A binder for this site on a thioredoxin family protein from Lyngbya confervoides faced a mixed surface, where leucines, isoleucines and a tryptophan lay among charged side chains. The chemical problem was to cover the nonpolar groups without stranding polar ones away from water or a partner.

The target sequence was: MPVLVSFWAPWCGLCRIVEPMLQQFHATSAPALKLVKINADENLSLARLYQLKSIPALFLFVQGELVYRQDLLGDRHHIQASLAELVNCLGLVAR

The starting design, a 64-residue minibinder, was: MSLEDRILALSIEINSTTSFLNFVLKNPEEGDEDFIKSLIAKIKAAKKEYKKAKKLDKKIKAAQ

Modelled complex:
């Protein structure tokens, strides 16, 4: 089962904006994956391991391997485009 | 929190708050001028702390 990891933090204003977009994306485009939210401030060892530069950020794991990552930057249109790209990645690795 | 962790956390905060500022600037309904000023102040404060932490880190590593 694919695992989509979302890094966030309470102080992150853009994370609050992205949350409903991510919920809608999960429900409509990728209901079969598991969505996991990780507080970056409480998990800096993971943030360092994956060289996290900003939040919100999405990491896609398939069979324990990181196969795709995307920093969610820009306006709503750029964020939606990033989610659409993730759907394409899921199609390429879904077997 | 180690100094390396603090540097990383400040880096993430600076990048993420800058991205949010850019989002608000492109979407004026998301925040007024006072809100924009508050984001700029947060970025400035975090950059000041980052610079201090980096200077301390360099000093510690030079002593090793």
């Amino acid at each position: 089962m694919p695992v989509l990891v979302s890094f966030w933090a309470p102080w992150c204003g853009l994370c609050r904006i992205v949350e409903p977009m991510l919920q809608q994306f999960h429900a409509t485009s990728a209901p079969a994956l598991k969505l996991v939210k990780i507080n970056a401030d409480e998990n800096l060892s993971l943030a360092r391991l994956y060289q996290l530069k900003s939040i919100p950020a999405l990491f896609l794991f398939v069979q324990g391997e990181l196969v795709y990552r995307q920093d969610l930057l820009g306006d709503r249109h750029h964020i939606q485009a990033s989610l659409a790209e993730l759907v394409n990645c899921l199609g390429l690795v879904a077997r | 929190m180690s100094l390396e962790d603090r540097i990383l956390a400040l880096s993430i905060e600076i990048n993420s708050t800058t991205s949010f500022l850019n989002f608000v600037l492109k979407n004026p309904e998301e925040g007024d001028e006072d809100f924009i000023k508050s984001l700029i102040a947060k970025i400035k404060a975090a950059k000041k702390e980052y610079k201090k932490a980096k200077k301390l880190d360099k000093k510690i590593k030079a002593a090793q």

All structures and outcomes here were predicted by computation, and none was tested by experiment. Each mutant was made from the best design so far, the incumbent, and compared with it. Mutations always refer to the binder, which met the target mainly through its first helix.

## Mutant 1: K26R

K26, in the first helix, had no steady contact with the target. K26R probably left the binder binding less tightly. Arginine found no partner either, and although binder M1 gained contact with target L44, the contacts did not explain the loss.

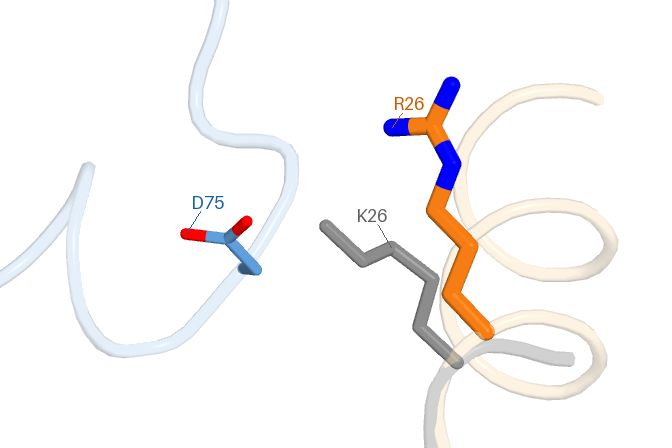
K26R is shown near target D75, with the old side chain gray, the new one orange and target residues blue. These views use one predicted model apiece and draw its polar contacts as dashes; the discussion ignores those that don't recur across predictions.

## Mutant 2: N27R

N27, in the loop after that helix, only grazed target D75. The interface with N27R was likely worse than the incumbent's. Despite the nearby acid, arginine made no lasting contact, so its charge apparently went unused.

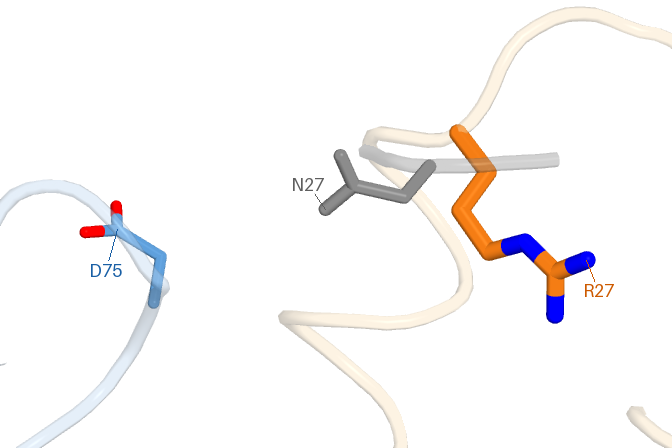
N27R is shown with target D75.

## Mutant 3: D5W+F23H+K26H

D5 lay against target L44 and formed a salt bridge with R48, F23 rested on target L14, I17, D75 and R76, and K26 was free. Together the mutations presumably made an inferior binder. W5 touched target L44, S45 and R48 without the bridge, H23 lost R76, and H26 remained free. Binder E4 and I12 also lost their contacts with target R48 and L52, respectively. No single mutation could be blamed.

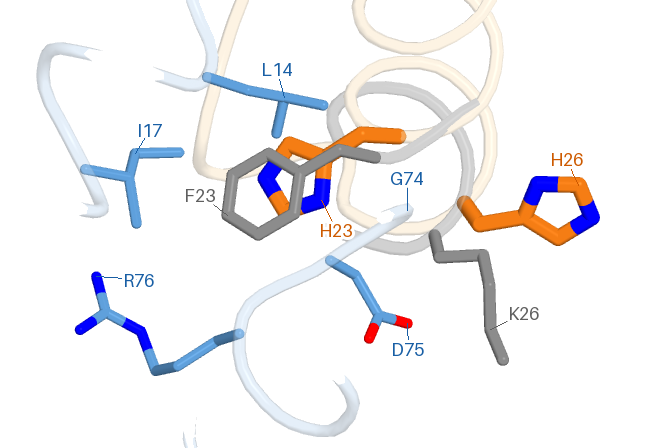
F23H and K26H are shown with target L14, I17, G74, D75 and R76.

## Mutant 4: E4V+S16I+E30W

E4 made a backbone hydrogen bond to target R48. S16 sat against target W11 and I55, hydrogen bonding to the I55 backbone, and loop residue E30 paired with target R76. The mutant's predicted hold was far looser than the incumbent's, and no reliable binding arrangement emerged. Removing a hydroxyl and two charges may have contributed, but the effects were inseparable.

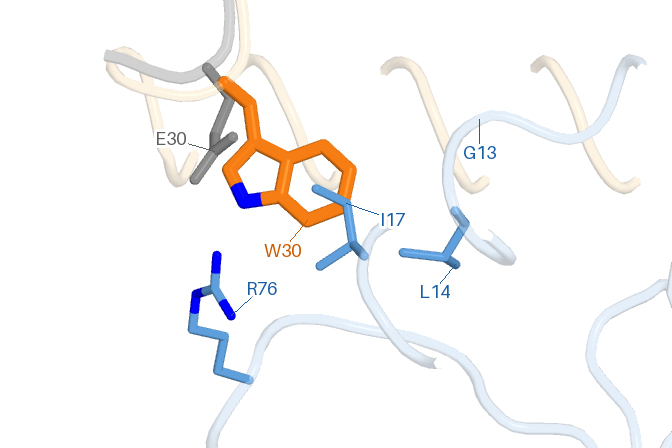
E30W, overlaid on the incumbent's pose, is shown with target G13, L14, I17 and R76.

## Mutant 5: F20M

F20, in the first helix, covered target G13 and L14. With F20M, predicted affinity decreased. Methionine reached the same residues, but a flexible chain may have covered the backbone exposed at glycine less well than a flat ring.

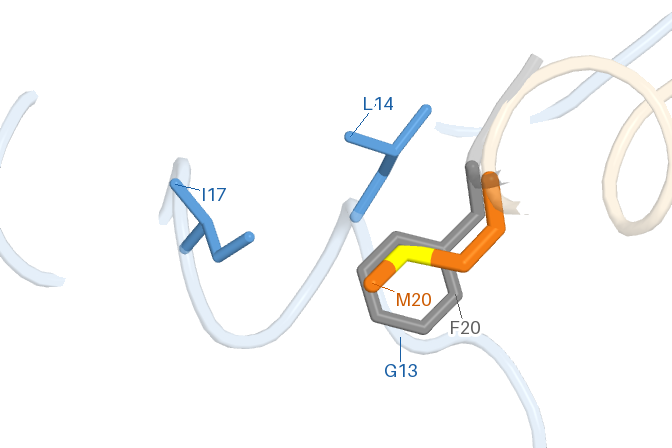
F20M is shown with target G13, L14 and I17.

## Mutant 6: E4M

This time E4, with its backbone hydrogen bond to target R48, changed alone. The mutant was predicted to bind far worse and could not be placed with confidence. A backbone bond did not readily explain such dependence on a side chain. The acid may have attracted R48 or stabilized the start of the helix.

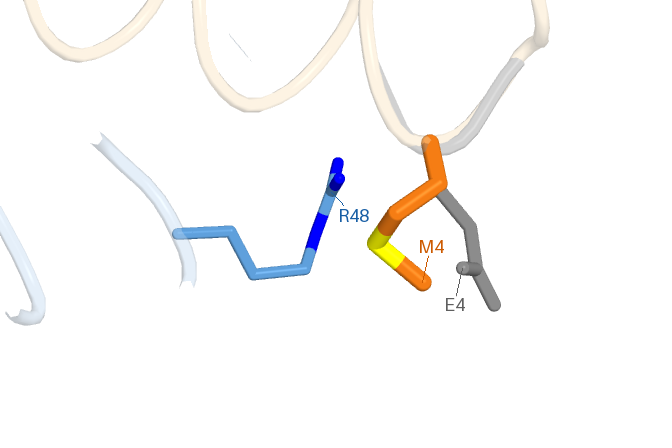
E4M, overlaid on the incumbent's pose, is shown with target R48.

## Mutant 7: E13Y+N15Y+F20I

E13 leaned on target W11, N15 touched target S54 and hydrogen bonded to the K53 backbone, and F20 covered target G13 and L14. The triple mutation probably left binding much weaker. No trustworthy complex resulted, so crowding by the tyrosines, loss of the amide and loss of the ring all remained possible causes.

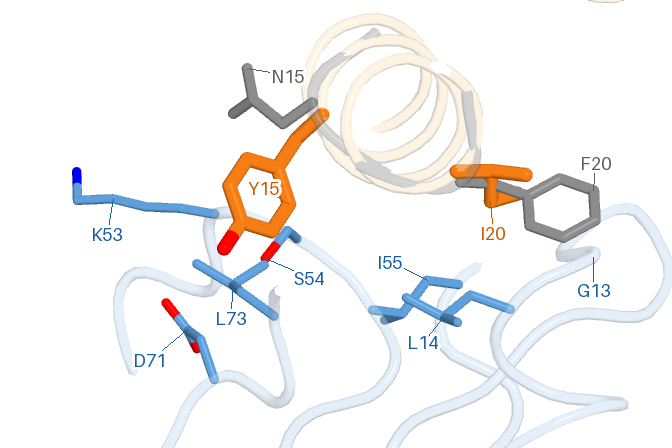
F20I and N15Y, overlaid on the incumbent's pose, are shown with target G13, L14, K53, S54, I55, D71 and L73.

## Mutant 8: F23W

F23 lay late in the first helix, against target L14, I17, D75 and R76. The interface with F23W was likely about as good as the incumbent's. Tryptophan kept those neighbors and added target G74 and I79. The site seemed to have room for a larger ring without rewarding it, and F23 stayed.

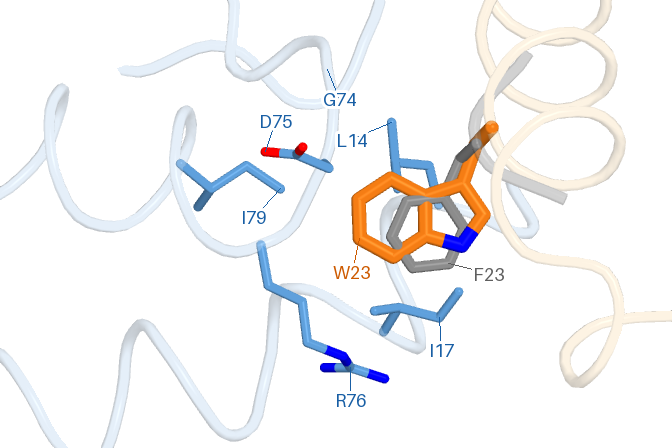
F23W is shown with target L14, I17, G74, D75, R76 and I79.

## Mutant 9: M1R+S16N+E30S

M1 brushed target L44, S16 lay by target W11 and bonded to the I55 backbone, and E30 paired with target R76. The combination presumably made a far inferior binder, with no dependable pose. As in mutant 4, both S16 and E30 had been replaced, which suggested that at least one mattered.

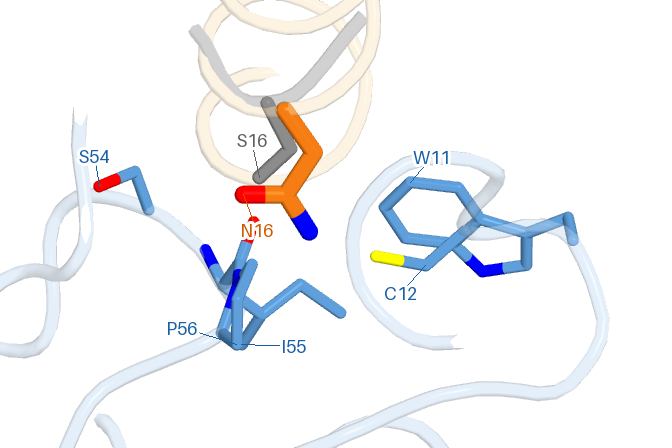
S16N, overlaid on the incumbent's pose, is shown with target W11, C12, S54, I55 and P56.

## Mutant 10: L8M

L8 nestled among L44, A47 and R48 on a target helix. The modelled hold of L8M was much looser. Methionine touched the same residues, but the binder shifted on the target, suggesting that leucine's branched shape helped seat the helix.

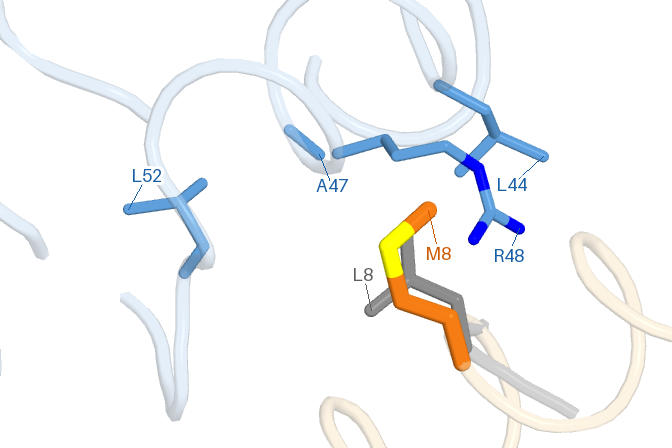
L8M is shown with target L44, A47, R48 and L52.

## Mutant 11: S19A

S19, in the first helix, made only glancing contact with target L14 and L73. With S19A, predicted affinity increased, and this mutant became the incumbent. Alanine settled against L73. It probably suited these leucines better than a hydroxyl did, and it also favors helix formation.

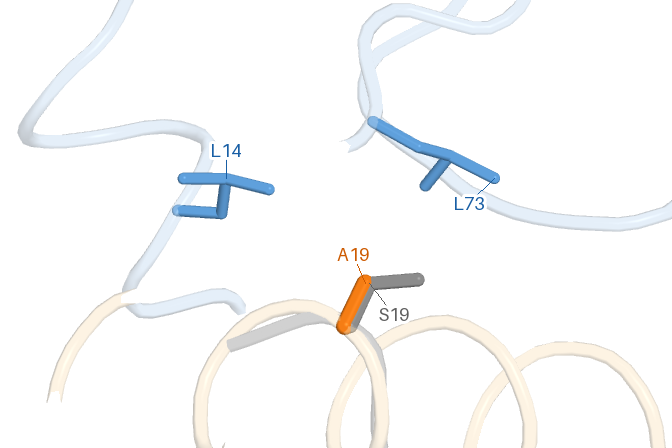
S19A is shown with target L14 and L73.

## Mutant 12: S11N

Binder S11, also in the first helix, scarcely reached target K53. S11N was expected to bind about as well as the incumbent. Asparagine was just as peripheral, which probably explained the indifference, and serine stayed.

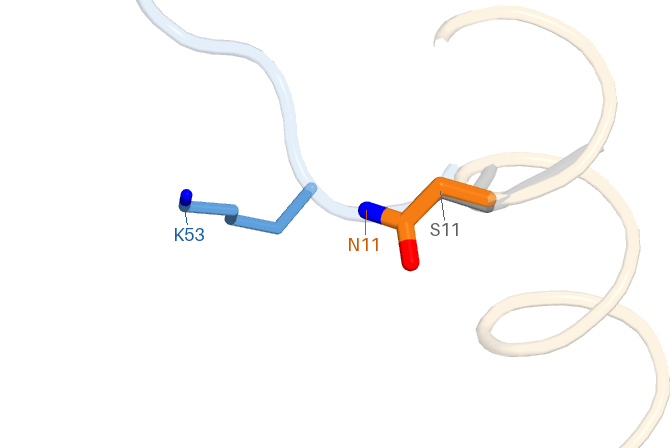
S11N is shown with target K53.

## Mutant 13: D5Q

D5 touched target L44 and paired with R48. D5Q probably left binding about as tight, and was not kept. Glutamine retained L44 but lost the salt bridge, while binder E4 traded its backbone bond to R48 for a salt bridge. The neighboring acid may therefore have compensated.

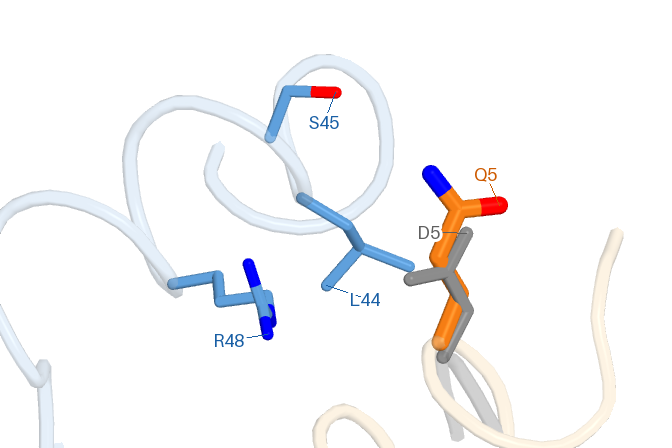
D5Q is shown with target L44, S45 and R48.

## Mutant 14: A19V

A19 rested on target L73. The interface with A19V was likely on a level with the incumbent's, so alanine stayed. Valine merely skimmed target L14, L73 and G74, while binder N15 and F23 lost contact with target S54 and R76, respectively. A small nonpolar group seemed sufficient here.

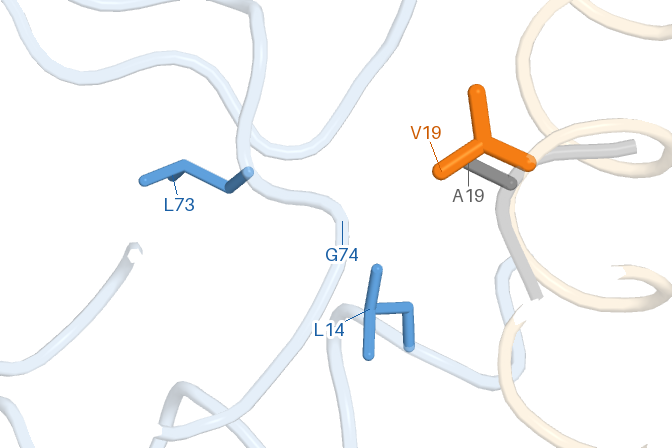
A19V is shown with target L14, L73 and G74.

## Mutant 15: F23E

The F23 ring spanned target L14, I17, D75 and R76. F23E presumably made the binder far inferior, and no convincing complex was found. Glutamate would have put a charge against two hydrophobic residues and beside an aspartate, which plausibly outweighed any attraction to R76.

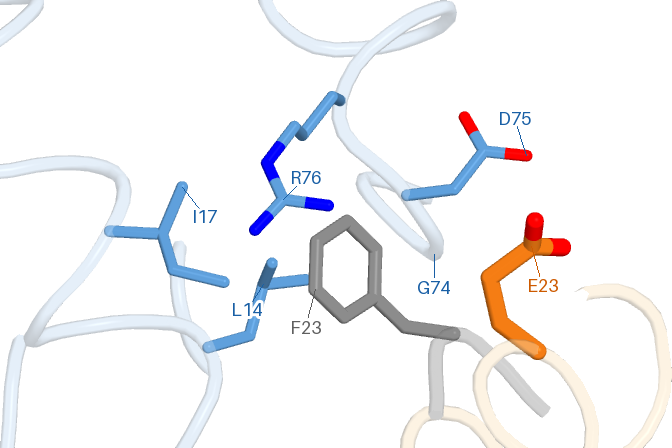
F23E is shown with target L14, I17, G74, D75 and R76.

## Mutant 16: E13R

E13 lay against target W11. The computed hold of E13R was firmer, making it the incumbent. Arginine kept W11 and formed a salt bridge with target D41, although binder F23 lost contact with target R76. Replacing a like charge with an opposite one near D41 probably accounted for the gain.

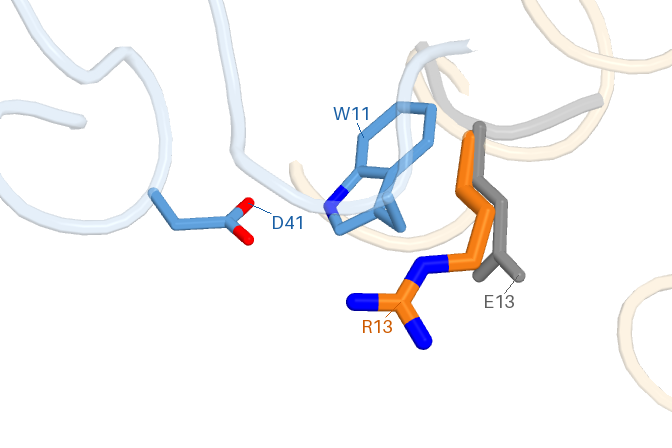
E13R is shown with target W11 and D41.

## Mutant 17: S11G+F20Y+K42D

S11 grazed target K53, F20 covered target G13 and L14, and K42, in the second helix, had no steady target contact. Predicted affinity increased, and all three mutations were kept. G11 remained marginal, Y20 covered the same pair, and D42 found no partner. The contacts did not explain the gain, and no mutation could be credited alone.

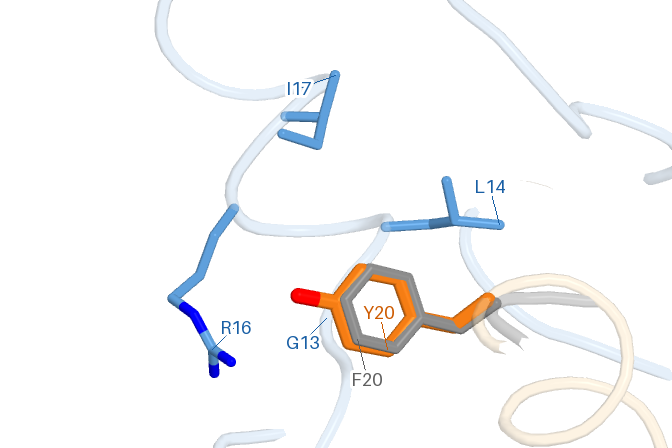
F20Y is shown with target G13, L14, R16 and I17.

## What the predictions favored

The best design carried S11G+E13R+S19A+F20Y+K42D and was predicted to bind far better than the start, through a confidently modelled interface.

Its sequence was: MSLEDRILALGIRINSTTAYLNFVLKNPEEGDEDFIKSLIADIKAAKKEYKKAKKLDKKIKAAQ

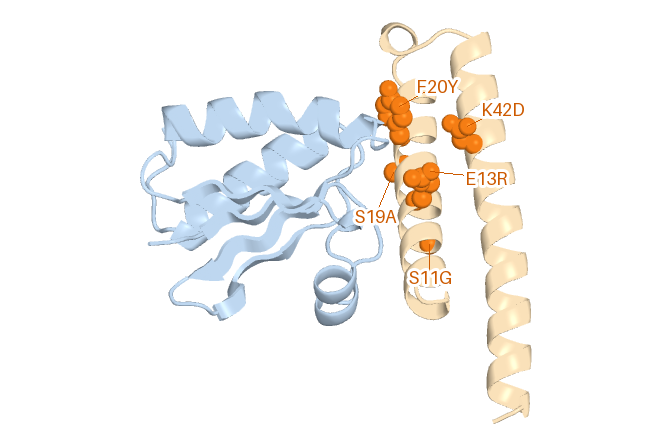
The final complex is shown with the target pale blue, the binder pale orange and the mutated side chains as orange spheres.

The predictions favored a helix with nonpolar side chains matched in shape to the target: leucine at binder position 8 against target L44, A47 and R48, and aromatic rings at 20 and 23 over target G13, L14 and I17. Binder A9 on target L44 and I12 on the L52 to I55 loop completed this face, though neither was varied. Position 19 suited a small nonpolar residue and position 13 suited arginine, although neither the contact with target L73 nor the bridge to D41 persisted in the final model.

Polar links came from binder N15 and S16 to the backbone of target K53 and I55, and from binder D5 and E30 to target R48 and R76. N15, S16 and E30 were changed only in combinations, all much weaker in prediction, so keeping them was prudent. D5 tolerated glutamine with E4 beside it. The models argued against methionine at 4, 8 or 20, an acid at 23, and arginine at 26 or 27, where it found no partner.